# A minibinder for a YbhB/YbcL family protein

The target is a bacterial YbhB/YbcL family Raf kinase inhibitor-like protein.

Target sequence: MAGLNLGDLTVSSPAFEHGGRIPDEHTCEGEDVSPPLEWSAVPEGTRELVIICHDPDAPLTDGFTHWVAYGIAPDSGGIEEGGGPHTEGSNDFGSTGYGGPAPPPGHGTHHYYFHLYAIDAELGAGPGLSRDEVLERIDEHIIEQARVVGTYSR

Starting binder sequence: RINFDEYSKEELEAAYFLIYLILMKRGEKEEAEELDEVWELFEETGSFDGIDDEEQVDNFEELFEEYLNQ

The two are predicted to dock like this:
Amino acid sequence: MAGLNLGDLTVSSPAFEHGGRIPDEHTCEGEDVSPPLEWSAVPEGTRELVIICHDPDAPLTDGFTHWVAYGIAPDSGGIEEGGGPHTEGSNDFGSTGYGGPAPPPGHGTHHYYFHLYAIDAELGAGPGLSRDEVLERIDEHIIEQARVVGTYSR
Amino acid sequence: RINFDEYSKEELEAAYFLIYLILMKRGEKEEAEELDEVWELFEETGSFDGIDDEEQVDNFEELFEEYLNQ
């Protein structure tokens, strides 16, 4: 957004390339575990990292949120498959943690945006914050953001 | 019973999508496939009236009501 100091922050996954298919093990067709993510160039002044996985292609006004994770250490370098430590927020499946792609057959290719936010504050919240609640709280604290996109279809 | 005529097709599609994803997350894949078959019939005909299994219809009406009224 306007006013962000966009630097070199990057995020990727060893499990899929940007724009590539998410492997079945990270979807409801398989084990439904969160994918591994790696990041670099976390800006100076970062106190916490936040991950939000969101599908804007869902036929819902606000899309579909698959994962909200916060309380991630700025010097962690990444998160392993199914890993922590961090605090899990609420997803749109009605639970906390990660829920993978499960688009109905014939509904086309959906894009799953894994957003990484570097923030200059600590949320200090317990589990269960929604995407909107997290975004509202971090809005004034975002130093930099990056994303990697996976796809899935049936 | 839910009156499906009170909802737009976009609203019903949203409910169908949410219910499908929740069933898949729970590992209830057979139920998700049955919902998808019901939805495909609705998309073709504009009506759920072609389904002759009353228990299946009652179950899907309950699911739709739950998500449409939240």

Every structure and outcome described here is a computed view of the interface, and none is a laboratory measurement.

## The first helix and its neighbours

The starting design is the first template, meaning the best design so far, from which each candidate is made. M24G/K29Y replaces binder M24, which rests against target A102, and binder K29, which grazes target C28 and E29. This candidate is predicted to be a far weaker binder than the template. It cannot be placed reliably on the target. Glycine may both remove packing and loosen the first helix, though the two changes cannot be separated.

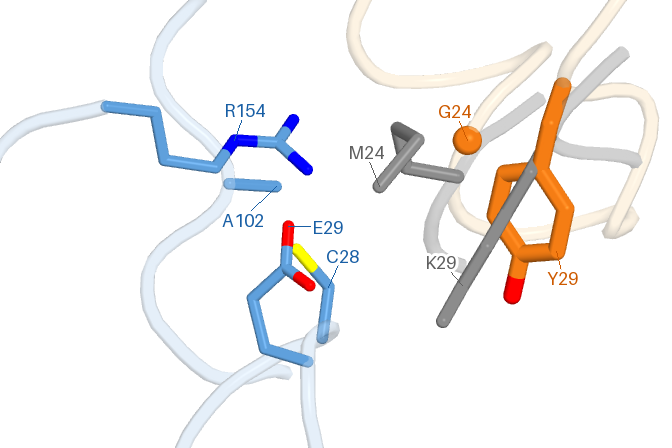
M24G/K29Y near target C28, E29 and A102, with old side chains in gray, new ones in orange and target residues in blue. In every panel, a dashed line is a polar contact in that particular model; some don't hold up in repeat predictions, and the text doesn't count them.

L21P alters a first-helix leucine that touches target F64, F93 and A102. The variant is modelled as a worse binder than the template. No dependable bound arrangement emerges, probably because proline lacks the backbone NH needed to continue a helix.

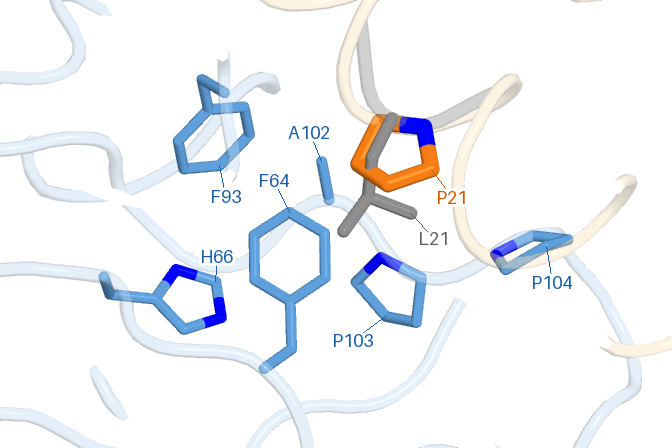
L21P among target F64, F93 and A102.

D36H/D52E changes a second-helix aspartate that skims target P104 and P105, and a loop aspartate with no lasting target contact. The pair boosts predicted affinity and enters the template. Binder H36 now lies against target P105, and binder K25 gains contact with target G99, while the loop position stays unengaged. A ring plausibly suits proline better than a carboxylate does, but D52E may contribute too.

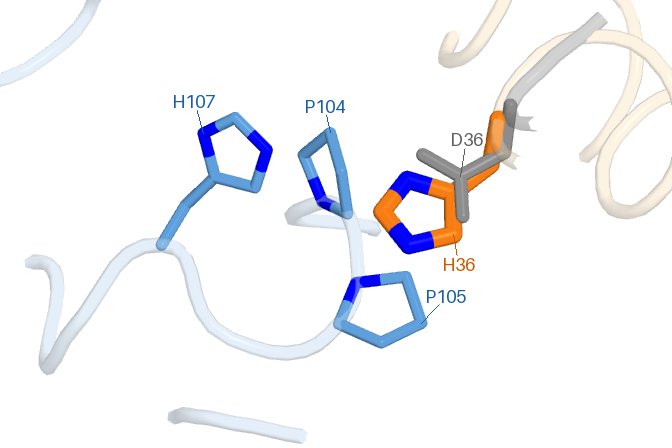
D36H beside target P104, P105 and H107.

L18V shortens a first-helix side chain that touches target F64. With this change the complex is expected to be more stable, so it is carried forward. Binder V18 meets both L60 and F64 of the target, suggesting that a compact, branched group fits this hydrophobic patch well.

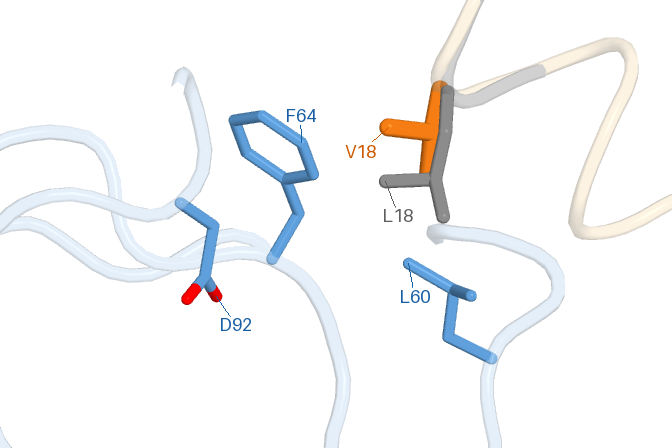
L18V with target L60, F64 and D92.

## The proline-rich stretch and the aromatic patch

Y20F/H36N alters two binder rings. Y20, on the first helix, lies along target P104 and P105 and hydrogen-bonds to target R154, while H36 touches target P105. The candidate is a weaker predicted binder than the template. Both new residues keep the proline contacts, but the bond to R154 disappears with the hydroxyl. That loss is a likely cause, although H36N may share the cost.

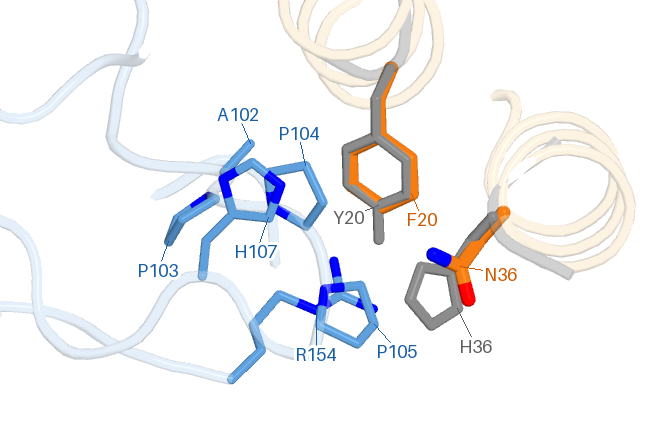
Y20F/H36N beside target P104, P105 and R154.

L21Y/H36F replaces the leucine facing target F64, F93 and A102, and the histidine against target P105. The variant is computed to be a far worse binder than the template. Yet binder Y21 adds target H66 and P103 and a hydrogen bond to target Y112, binder F36 retains its proline contact, and binder K25 bonds to the backbone of target Y98. These contacts do not explain the decline, though tyrosine may be too bulky for the site.

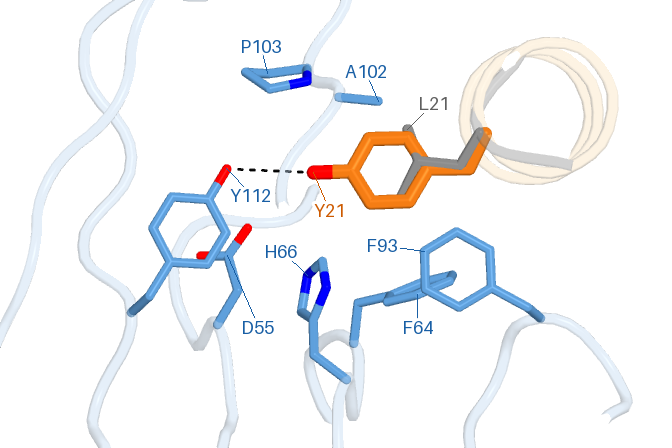
L21Y among target F64, H66, F93 and Y112.

K29R/E43Y changes the second helix, where K29 hydrogen-bonds to the backbone of target E29 and binder E43 has no regular partner on the target. The pair leaves predicted affinity about the same and is not kept. Binder R29 bonds to the backbones of target C28 and E29, also leaning on the latter and forming a salt bridge with it. Binder K25 again bonds to target Y98. The cost of shedding water may offset these polar gains.

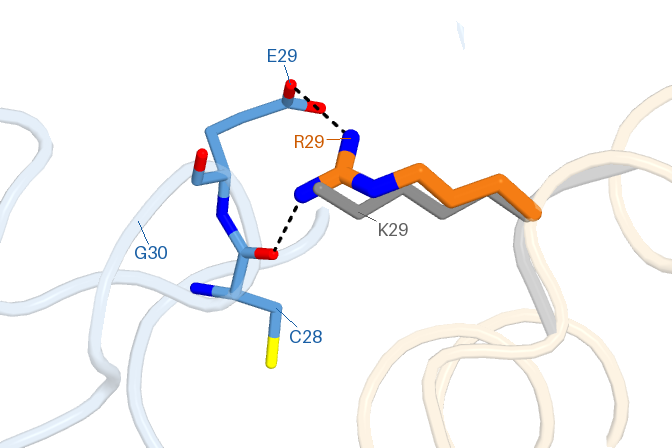
K29R next to target C28, E29 and G30.

## The nonpolar face of the first helix

F17M replaces a ring that touches target A58, P59, F64, P104 and H110. If the binder acquires this change, the complex is predicted to be much less stable. Binder M17 reaches only target P59, P104 and H107. Binder E13 also loses target P59, and binder Y20 loses target P105. The broad, rigid ring apparently seats the helix in a way that flexible methionine cannot.

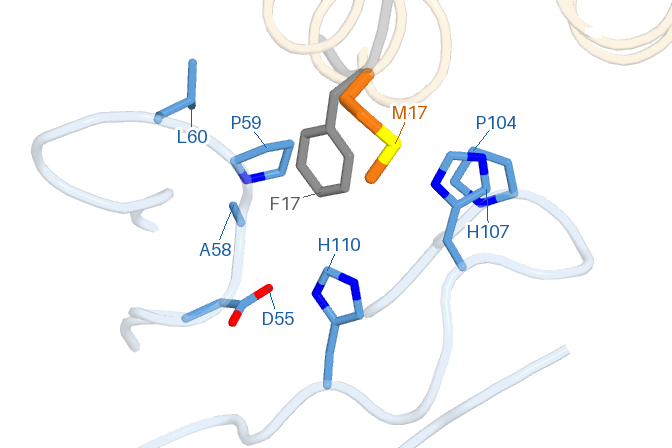
F17M amid target A58, P59, P104, H107 and H110.

A14L/E40Q enlarges an alanine lying against target L60 and neutralizes a second-helix glutamate with no persistent target contact. As a variant of the template, it is modelled as a much weaker binder. Binder L14 still touches target L60 and binder Q40 remains unengaged, so the contacts offer no explanation. There may simply be little room at position 14.

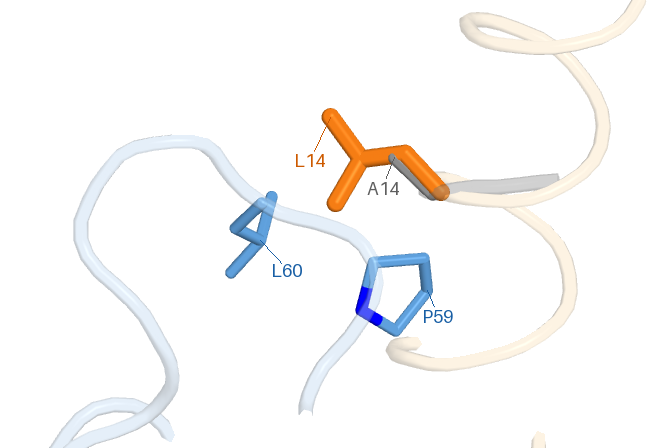
A14L facing target P59 and L60.

L21A/E61R trims the leucine that meets target F64, F93 and A102, and reverses a third-helix charge that makes no steady contact. The variant is predicted to be a better binder and becomes the template. Binder A21 keeps target F64 and F93, while binder R61 finds no lasting partner. Binder Y20 gains target P103, and binder K25 bonds to the backbone of target Y98. Alanine may let the helix settle closer, although an effect of E61R cannot be excluded.

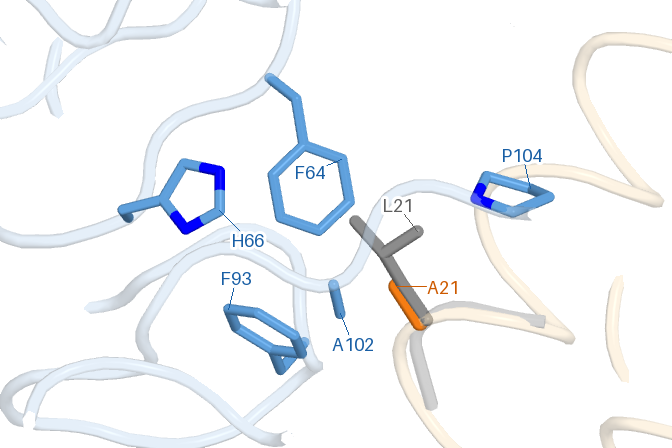
L21A with target F64, F93 and A102.

## The flanks of the interface

A14M/Y16F changes two first-helix residues, the alanine against target L60 and a tyrosine against target P104. The pair compromises predicted affinity. Both contacts survive, and binder H36 gains a hydrogen bond to the backbone of target P105, but binder Y20 loses its hold on that proline. As with leucine, a larger residue at position 14 may displace the helix.

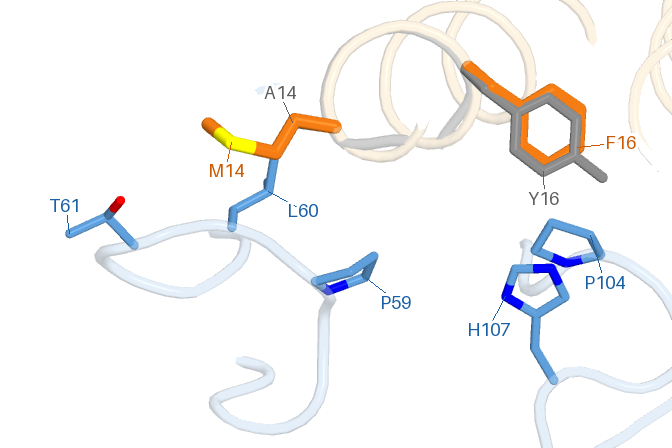
A14M/Y16F near target L60, P104 and H107.

E13D shortens a first-helix glutamate that rests on target P59. The resulting complex is expected to be about as stable as before, and the template stands. Binder D13 retains the contact, and binder F17 picks up target H107. The length of this acidic side chain seems to matter little.

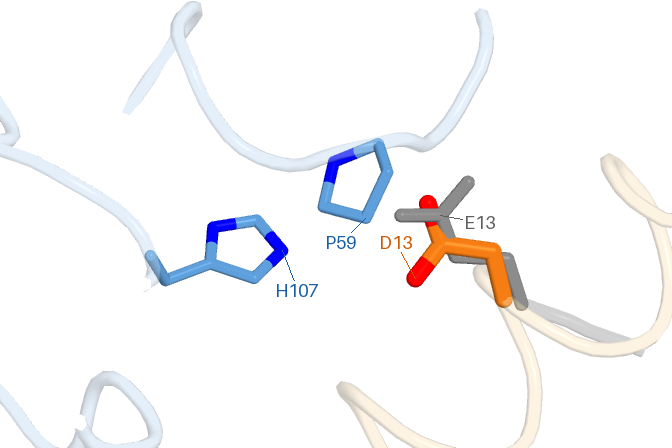
E13D beside target P59 and H107.

E13W/K25V replaces that same glutamate and a lysine further along the helix. Binder K25 forms a salt bridge with target D32, touches target F93 and G99, and bonds to the backbone of target Y98. The candidate is computed to be a weaker binder than the template. Binder W13 covers target P59 and H107, but binder V25 keeps only target F93. Binder A21 also loses target F64, and binder K29 its bond to target E29. Losing the lysine's reach and charge is the likeliest cause, though tryptophan may play a part.

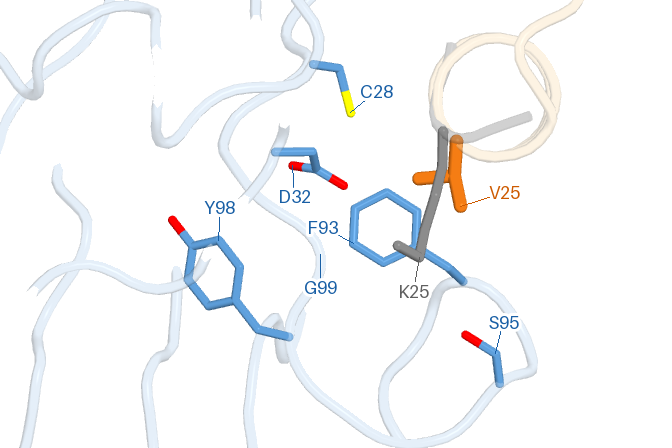
K25V among target D32, F93, Y98 and G99.

Y16F, now alone, removes the hydroxyl from the ring against target P104. The variant is predicted to be about as good a binder as the template and is not adopted. Binder F16 touches target P104 and H107, and binder H36 bonds to the backbone of target P105. The hydroxyl appears dispensable, which points to A14M as the liability in A14M/Y16F.

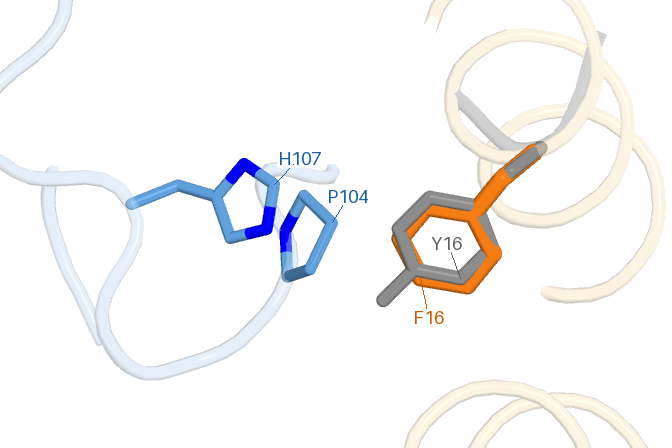
Y16F with target P104 and H107.

## The centre of the interface

V18S/Y20M changes the valine against target L60 and F64, and the tyrosine that spans target P103, P104 and P105 and bonds to target R154. The pair severely compromises predicted affinity. Its position on the target is too uncertain for contacts to be assigned. Placing polar serine at a hydrophobic patch while removing a ring from the prolines probably weakens two supports at once.

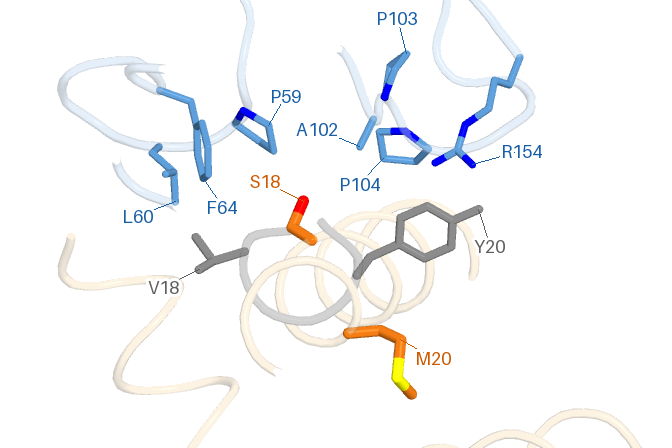
V18S/Y20M near target L60, F64, P103, P104 and R154.

A21Y substitutes a large ring for the alanine touching target F64 and F93. With this change the modelled complex is far less stable. Binder Y21 adds target H66, A102 and P103, with hydrogen bonds to target Y112 and the A102 backbone. However, binder Y20 loses target P103 and P105, and binder K29 loses its bond to target E29. Tyrosine alone is thus enough to cause a decline, plausibly by wedging its neighbours away from the target.

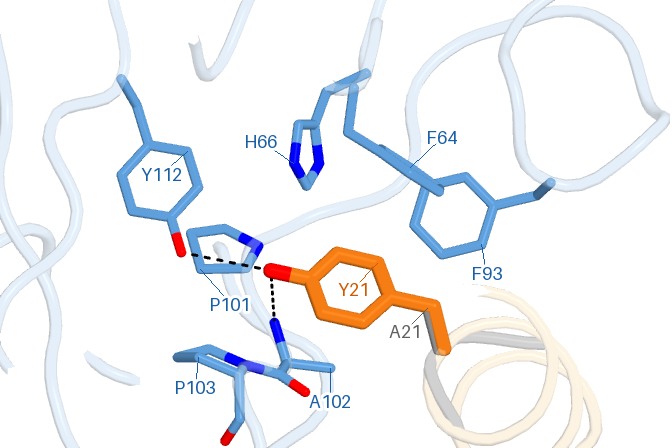
A21Y among target F64, H66, F93, A102 and Y112.

Y20I/A21L replaces the tyrosine that engages the target's prolines and R154, and restores leucine where alanine meets target F64 and F93. It is predicted to bind more weakly than the template. Binder I20 keeps only target P104. Binder L21 regains target A102 and binder M24 reaches target R154, but binder I22 loses target F93. The missing tyrosine and the added bulk at position 21 could both contribute.

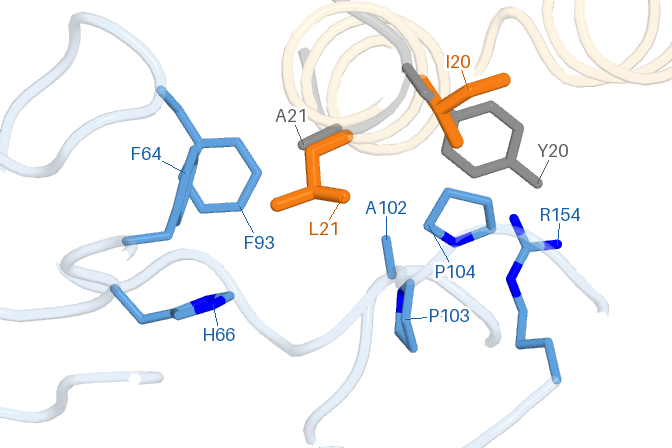
Y20I/A21L with target F64, F93, A102, P104 and R154.

## What the target asks of a binder

The best design carries L18V/L21A/D36H/D52E/E61R. It is predicted to bind far better than the starting design, and its interface is modelled with confidence.

Final binder sequence: RINFDEYSKEELEAAYFVIYAILMKRGEKEEAEELHEVWELFEETGSFDGIEDEEQVDNFRELFEEYLNQ

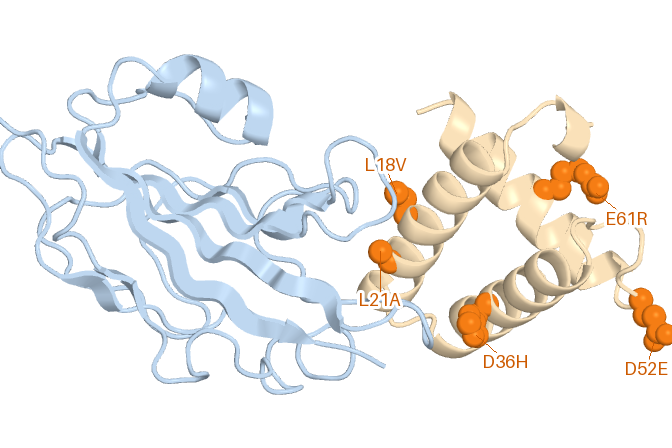
The whole final complex, with the target pale blue, the binder pale orange and side chains that differ from the start as orange spheres.

The predictions favor an interface carried by the binder's first helix. F17 spreads a ring between target P59, F64 and P104, while Y20 lines target P103 to P105 and offers a hydroxyl to target R154. Binder K25 supplies a long, positively charged side chain for target D32. The evidence is most direct for F17, since Y20 and K25 change only in pairs.

Around these anchors, the predictions favor compact nonpolar residues: valine at binder position 18 and alanine at 14 and 21, facing target L60, F64 and F93. On the second helix, H36 appears to suit target P105. Binder positions 13 and 16 tolerate conservative changes.

The predictions argue against bulk at 14 or 21, helix-breaking residues in the first helix, and removal of the rings at 17 and 20 or the lysine at 25. Extra contacts at a single position do not ensure better predicted binding, and a small side chain that lets its neighbours engage can be worth more.